Designing a minibinder against an archaeal nucleotidyltransferase domain

This site posed a problem of mixed chemistry. Aromatic and aliphatic side chains lay on the target's helices, while nearby strands carried aspartates. A binder had to cover the greasy surfaces without stranding those charges away from water or a partner. The target was a polymerase beta nucleotidyltransferase domain-containing protein from a Thermoprotei archaeon.

Target sequence: MFREIGKAHYIPPEEKKKIVEKIRRVLSTEENIVFATIFGGFLENRAVHDIDIAVYLAKITDFLEDQLWAQKLSQKLSKTIKLPVDIIILNYAPLWLTYRALKNKIILVDKNPILRTQLYLTAIDNKTIATIHSTPHKKNPKHQSNSTHTA

Starting binder sequence: MSKIEQVLESFIEAGKIALFLYNLKRTGLWERLDVERGARIARAHSPRAYRAFKRAAALVNSPDFEEFVERNN

Co-folded model of the target and the binder:
């Protein structure tokens, strides 16, 4: 909804390949990245407003420091490929976002495919559990609560 | 200038402000945000950034916050 602005760019498949390789080259200097993916609209056959990149870090320090690092990296990438880039740090992301980032993706960096797969499976399990998790137990018939308990 | 304010100033695209604020809440850092100063920084960036910031701040203690962030990311 908020992305209904007229800055979408159609990018032919050959140019998308070049963009991916440029991103890989920039990310190759980042030793703290365990894996990284492109996800979202860049993968689809339609105009692109921006590029969403997910990264998973080997070591986290502090959310704000890591977020500032991500913002600086996104600025560097945006200048290189001339499109807005958003970087999501999966170490801090909610599992529904991790699911989106790992379900349909282009892999940019993958130093630990087992970890990446395990994280994806965790995100799937969370999605299933969140939708089917039952309500709290109720006593049958009527629940009589004593407001006072002693051990 | 606080580190939270530095991150806000560094945003290239307004669409991720809501996610950032959601993560501030999730990590227990929300109380360190000066909401008035953050709003001014978002406004200086763009009208869209300002609206995103205000909507997220208004929802921060609402059960609807996560759904709002999810729909906008």
């Amino acid at each position: 909804m908020f992305r209904e602005i007229g800055k979408a760019h159609y990018i032919p498949p050959e140019e998308k390949k070049k963009i991916v390789e440029k991103i890989r080259r920039v990310l190759s200097t980042e030793e703290n990245i365990v894996f990284a993916t492109i996800f979202g609209g860049f993968l689809e056959n339609r105009a692109v407003h921006d590029i969403d990149i997910a990264v998973y870090l080997a070591k986290i320090t502090d959310f704000l420091e890591d977020q500032l690092w991500a913002q600086k990296l996104s600025q560097k990438l945006s200048k290189t490929i001339k499109l807005p880039v958003d970087i999501i740090i999966l170490n801090y992301a909610p599992l529904w976002l991790t699911y989106r980032a790992l379900k349909n993706k282009i892999i940019l960096v993958d130093k630990n495919p087992i970890l990446r797969t395990q994280l994806y499976l965790t995100a799937i399990d969370n999605k299933t559990i969140a939708t089917i998790h039952s309500t709290p137990h109720k006593k049958n018939p009527k629940h009589q609560s004593n407001s006072t308990h002693t051990a | 200038m606080s580190k939270i304010e530095q991150v806000l100033e560094s945003f290239i695209e307004a669409g991720k402000i809501a996610l950032f604020l959601y993560n501030l809440k999730r990590t227990g850092l929300w109380e360190r945000l000066d909401v008035e100063r953050g709003a001014r920084i978002a406004r200086a960036h763009s009208p869209r950034a300002y609206r995103a910031f205000k909507r997220a701040a208004a929802l921060v203690n609402s059960p609807d916050f996560e759904e709002f962030v999810e729909r906008n990311n």

The effect of each swap was inferred from modelled complexes, so structures and outcomes alike were computed rather than measured.

The binder, a helical chain of 73 residues, laid its first two helices against the target's Phe63, Leu64 and their neighbors. Its Lys16 reached toward the target's aspartates, and its tail rested on the target's Trp96. Each design made one swap in the best design so far and was compared with it.

We begin in the binder's second helix with p.Tyr22Trp, which was predicted to improve binding. Tyrosine had rested against the target's Pro94, and tryptophan did the same, perhaps covering the proline better with its broader ring. Nearby, binder Asn23 gained packing and a backbone hydrogen bond with the target's Tyr92, while binder Arg26 left Pro94. The swap was carried forward.

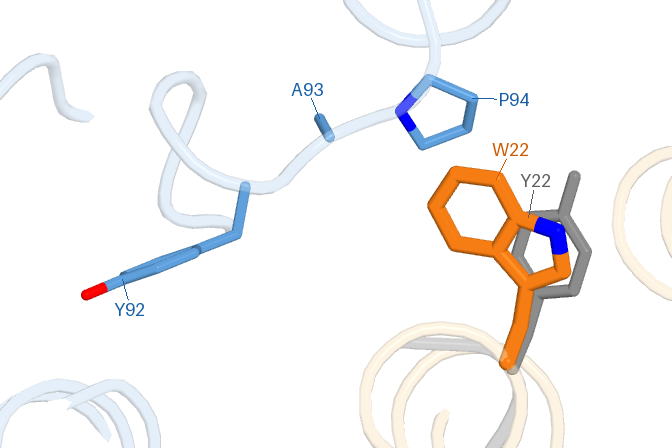
The p.Tyr22Trp swap beside target Tyr92, Ala93 and Pro94, with the old side chain gray, the new one orange and target residues blue. Throughout, dashed lines are the polar contacts of just the one model drawn; the text goes by what most predictions agree on, which may be fewer bonds.

In the same helix, p.Phe20Tyr was expected to reduce affinity sharply. Phenylalanine had nestled against the target's Phe63, Leu64 and Gln67, but the variant could not be placed reliably on the target. A hydroxyl is costly to bury without a partner, and this largely oily spot may have offered neither a partner nor room.

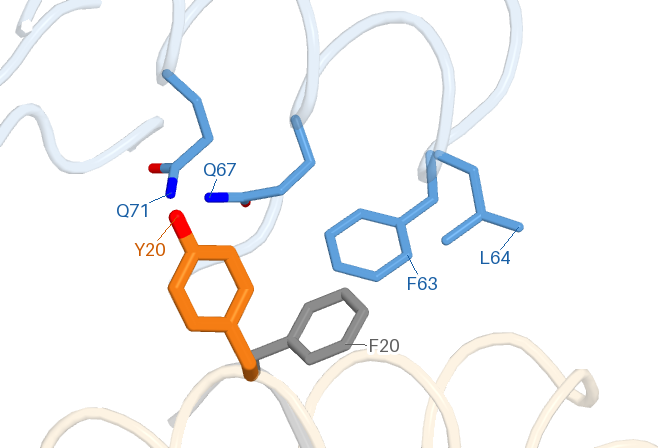
The p.Phe20Tyr variant laid onto the earlier pose, with target Phe63, Leu64, Gln67 and Gln71.

With p.Glu13Gly, in the first helix, predicted affinity hardly moved. The glutamate had sat near the like charges of the target's Asp50 and Asp86, whereas glycine only grazed Asp86. Any relief from repulsion may have been offset by glycine's poor helix-forming tendency. The swap was not kept.

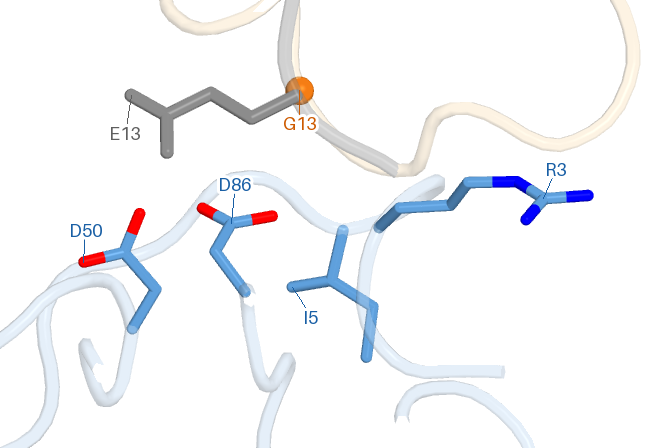
The p.Glu13Gly swap near target Arg3, Ile5, Asp50 and Asp86.

Near the start of that helix, p.Ile4Met brought a large decrease in predicted affinity. Isoleucine had leaned on the target's Leu64, and methionine found no lasting contact. Binder Lys3 also lost Leu64, and binder Ser10 and Phe11 lost their contacts with the target's Gln71. The compact, branched side chain may have seated the helix in a way that flexible methionine could not.

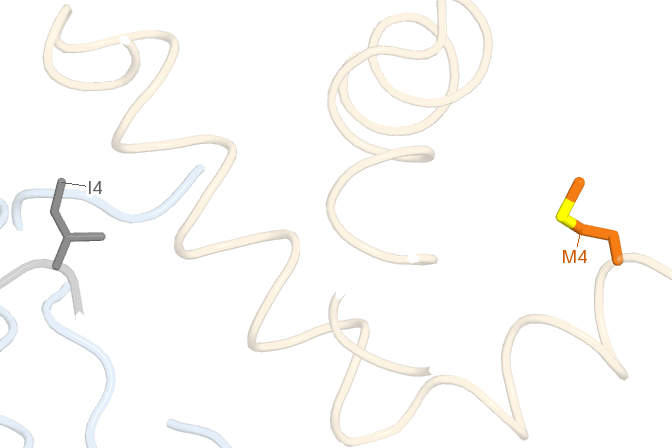
The p.Ile4Met swap, with the old binder laid onto the new pose and no target residue close enough to draw.

At the binder's C-terminus, p.Asn73Thr was expected to enhance affinity. Both residues touched the target's Trp96 and hydrogen-bonded through their backbone to its Arg100. Threonine's methyl group may have suited the indole ring better, but distant contacts changed too. Binder Lys16 gained a salt bridge with the target's Asp86, binder Glu13 moved away from that charge, and binder Asn23 stopped packing on the target's Tyr92. With Trp22 and Thr73, this became the best design so far.

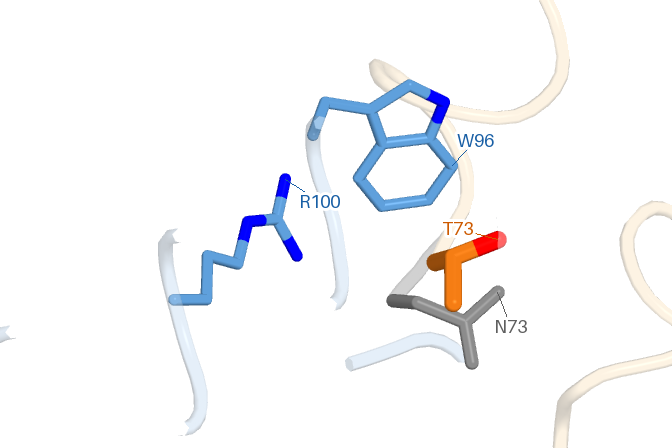
The p.Asn73Thr swap beside target Trp96 and Arg100.

Back in the second helix, p.Asn23Ile left predicted binding about the same. Asparagine had touched the target's Phe63, and isoleucine reached both Phe63 and Tyr92. Binder Val7 also gained a backbone hydrogen bond to the target's Gln71. The position apparently accepted either a polar or a greasy side chain, and asparagine stayed.

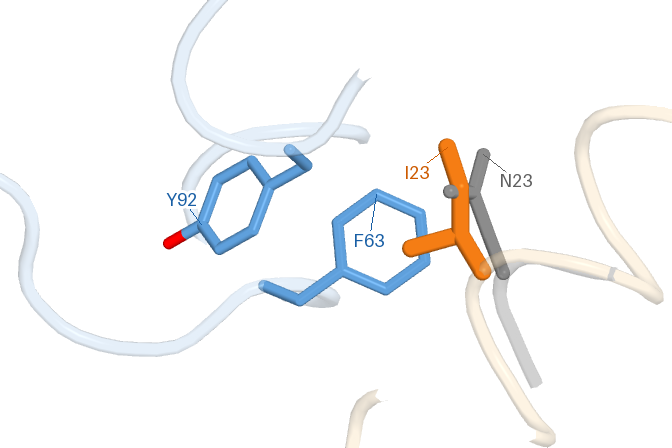
The p.Asn23Ile swap with target Phe63 and Tyr92.

The design carrying p.Leu29Met, in the loop after that helix, was predicted to bind less well. Leucine had spanned the target's Phe63 and Leu64, while methionine held only Leu64. Binder Glu13 also drifted back toward the target's Asp86. Leucine's forked end probably fitted the adjoining hydrophobic side chains better than an unbranched chain did.

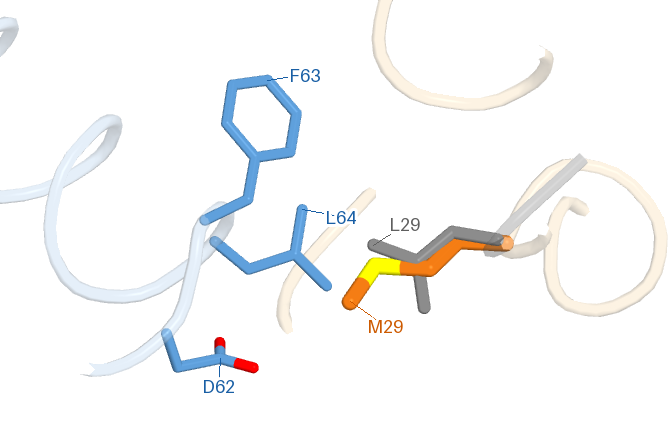
The p.Leu29Met swap near target Asp62, Phe63 and Leu64.

Then came p.Leu24Tyr, and predicted affinity fell steeply. This leucine in the second helix had also lain against the target's Phe63. With tyrosine there was no dependable model of the complex, so new contacts could not be read. A long, rigid ring with a polar tip may have been too much for the space.

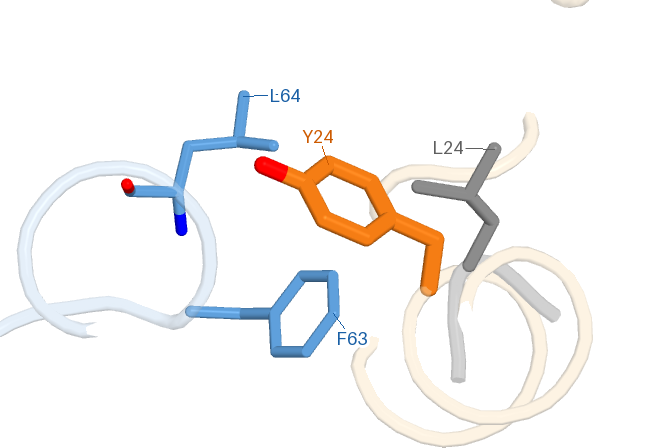
The p.Leu24Tyr variant laid onto the earlier pose, with target Phe63 and Leu64.

In the fifth helix, p.Glu66Asp made little difference to predicted affinity. Glutamate had packed against the target's Trp96 and hydrogen-bonded to it. The shorter aspartate made no stable contact, and the binder shifted position. That hydrogen bond therefore seemed dispensable, although the shift may have compensated for its loss. Glutamate was retained.

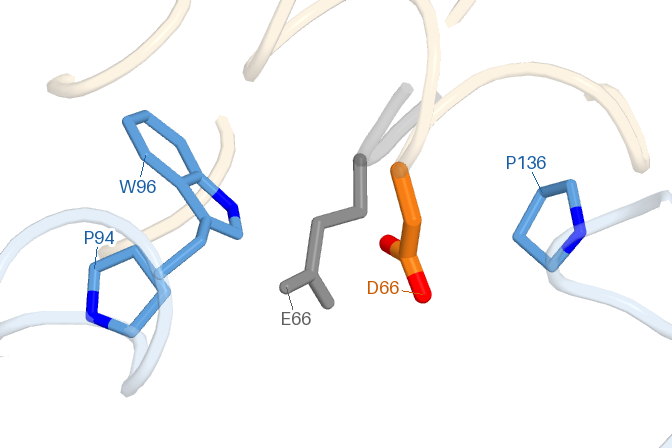
The p.Glu66Asp swap with target Pro94, Trp96 and Pro136.

The swap p.Ala14Leu was predicted to impair binding. Alanine, in the first helix, had only brushed the target's Arg3 and Asp86, and leucine settled on nothing. Binder Leu19 and Asn23 picked up packing on the target's Ile88 and Tyr92, respectively, without rescuing the design. Greasy bulk may have been a poor match for these charged surroundings.

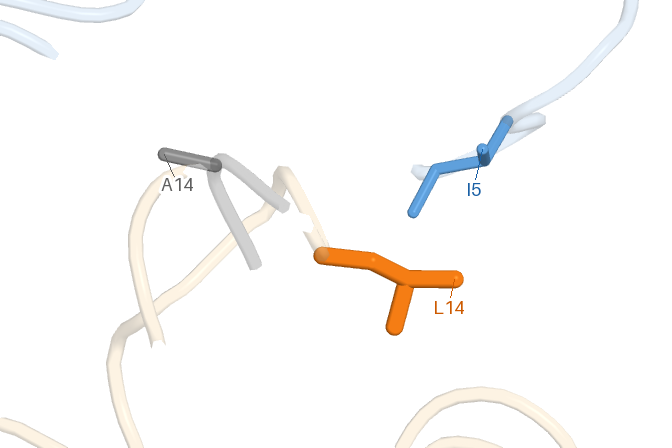
The p.Ala14Leu swap near target Ile5, with the old binder laid onto the new pose.

One helical turn earlier, p.Ser10Asn was expected to leave affinity essentially unchanged. Serine had touched the target's Gln71, and asparagine added a hydrogen bond to it. The binder moved, its Val7 backbone also bonding to Gln71 and its Ile12 meeting the target's Arg3. Such hydrogen bonds may merely replace ones made with water, and the swap was set aside.

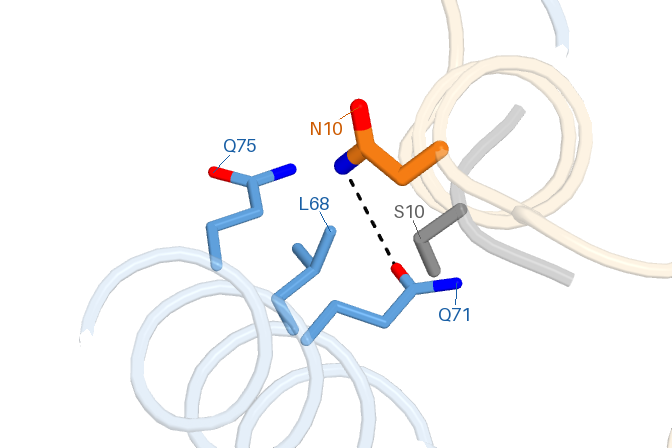
The p.Ser10Asn swap with target Leu68, Gln71 and Gln75.

Predicted affinity decreased with p.Glu70Asp, in the fifth helix. Both residues packed on the target's Trp96, but glutamate's backbone hydrogen bond to the target's Arg100 gave way to a salt bridge from aspartate. Binder Leu19 also gained contact with the target's Ile88. An exposed salt bridge may have been worth less than the backbone bond, and aspartate is also less comfortable in a helix.

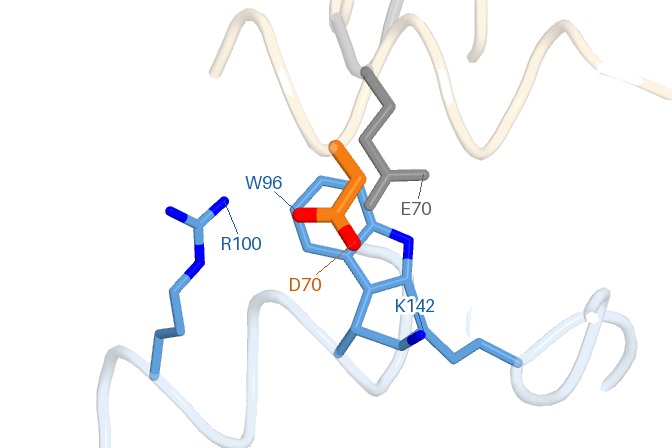
The p.Glu70Asp swap with target Trp96, Arg100 and Lys142.

Returning to binder position 24, p.Leu24Phe was expected to reduce affinity, though less severely than tyrosine had. Phenylalanine kept leucine's contact with the target's Phe63, but binder Phe20 lost its own, and binder Lys3 lost the target's Leu64. New contacts from binder Gln6 and Ala14 did not make up for this. Both aromatic swaps were consistent with crowding around Phe63, with tyrosine's hydroxyl probably adding a further penalty.

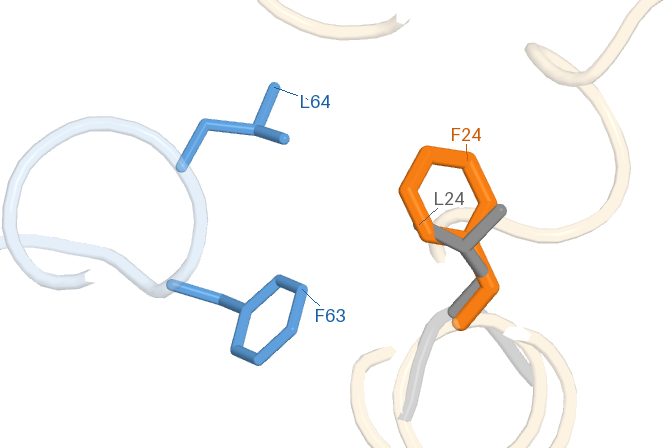
The p.Leu24Phe swap beside target Phe63 and Leu64.

For p.Val69Asp, in the fifth helix, the prediction was a severe loss of affinity. Valine had lain against the target's Trp96, whereas aspartate held no contact and the binder shifted. The backbone bonds from binder Glu70 and Thr73 to the target's Arg100 disappeared, as did the bridge from binder Lys16 to the target's Asp52. A carboxylate prefers water to the face of an indole, which could explain the tail's weakened hold.

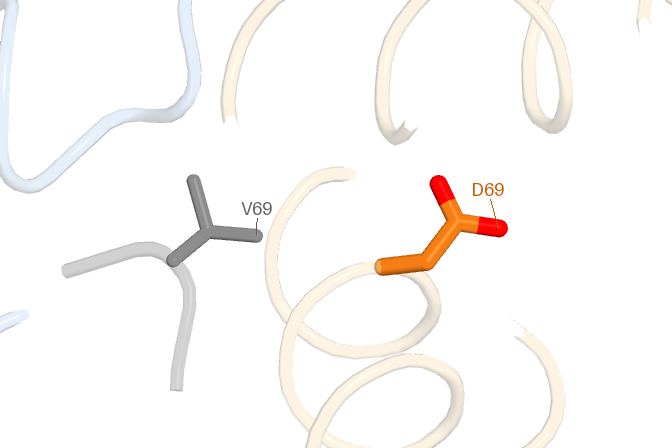
The p.Val69Asp swap, with the old binder laid onto the new pose and no target residue within drawing range.

Near the binder's N-terminus, p.Lys3Tyr was predicted to impair binding greatly. Lysine had done double duty, laying its hydrocarbon chain along the target's Leu64, Glu65 and Leu68 while its charge paired with Glu65. Tyrosine kept none of this. The binder moved, and its distant Glu70 lost the backbone bond to the target's Arg100. An uncharged ring apparently could not replace that combination of reach and charge.

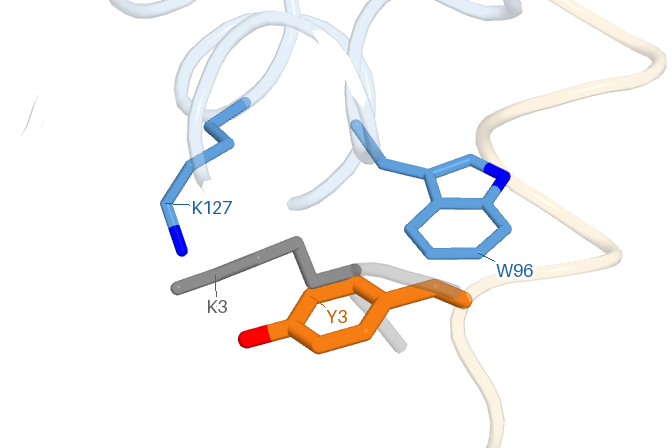
The p.Lys3Tyr swap, with the old binder laid onto the new pose and target Trp96 and Lys127 drawn.

In the fourth helix, p.Arg48Met lowered predicted affinity. Arginine had rested against the target's Glu4, and methionine made no persistent contact. Although no salt bridge had been seen there, a positive side chain plausibly suited the acidic neighbor better than a neutral one.

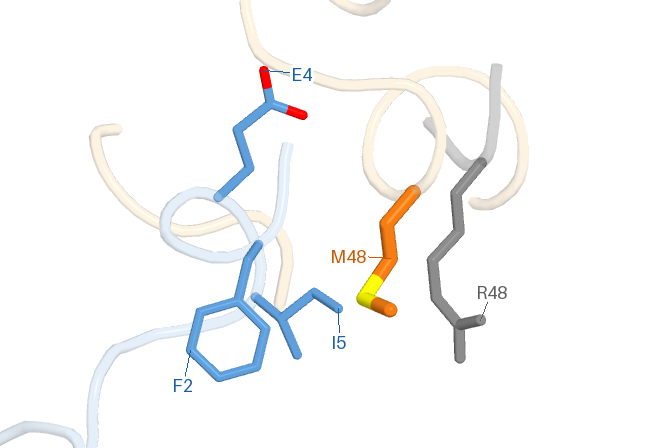
The p.Arg48Met swap near target Phe2, Glu4 and Ile5.

The best design overall was thus p.Tyr22Trp/p.Asn73Thr. Its interface was modelled with confidence, and its predicted binding was far better than that of the starting design.

Final binder sequence: MSKIEQVLESFIEAGKIALFLWNLKRTGLWERLDVERGARIARAHSPRAYRAFKRAAALVNSPDFEEFVERNT

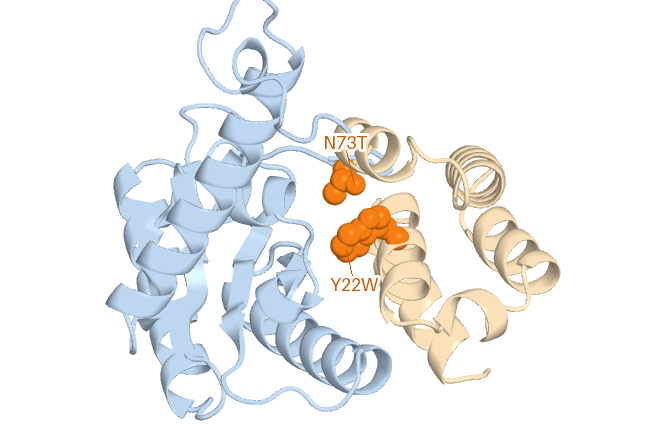
The whole final complex, with the target pale blue, the binder pale orange and the changed side chains as orange spheres.

What did this target want from a binder? Around its Phe63 and Leu64, the predictions favored closely fitted hydrophobic side chains: binder Ile4, Phe20, Leu24 and Leu29. Over its Ala93 and Pro94 they favored the broad ring of binder Trp22. At its Trp96 they favored binder Val69 and Thr73, with the backbone of binder Glu70 and Thr73 bonded to the target's Arg100.

They also favored long, positive side chains facing the target's acids, with binder Lys3 at Glu65 and binder Arg48 near Glu4. Binder Lys16 bridged the target's Asp52 and Asp86, though it was never swapped. Binder positions 10, 13, 23 and 66 tolerated the alternatives tried, and extra contacts there brought no predicted gain.

The predictions argued against methionine at binder positions 4, 29 and 48, a hydroxyl on the ring at 20, aromatic rings at 3 and 24, leucine at 14, and aspartate at 69 or 70. Above all, they favored preserving the fit around the target's Phe63, Leu64 and Trp96 over simply adding contacts.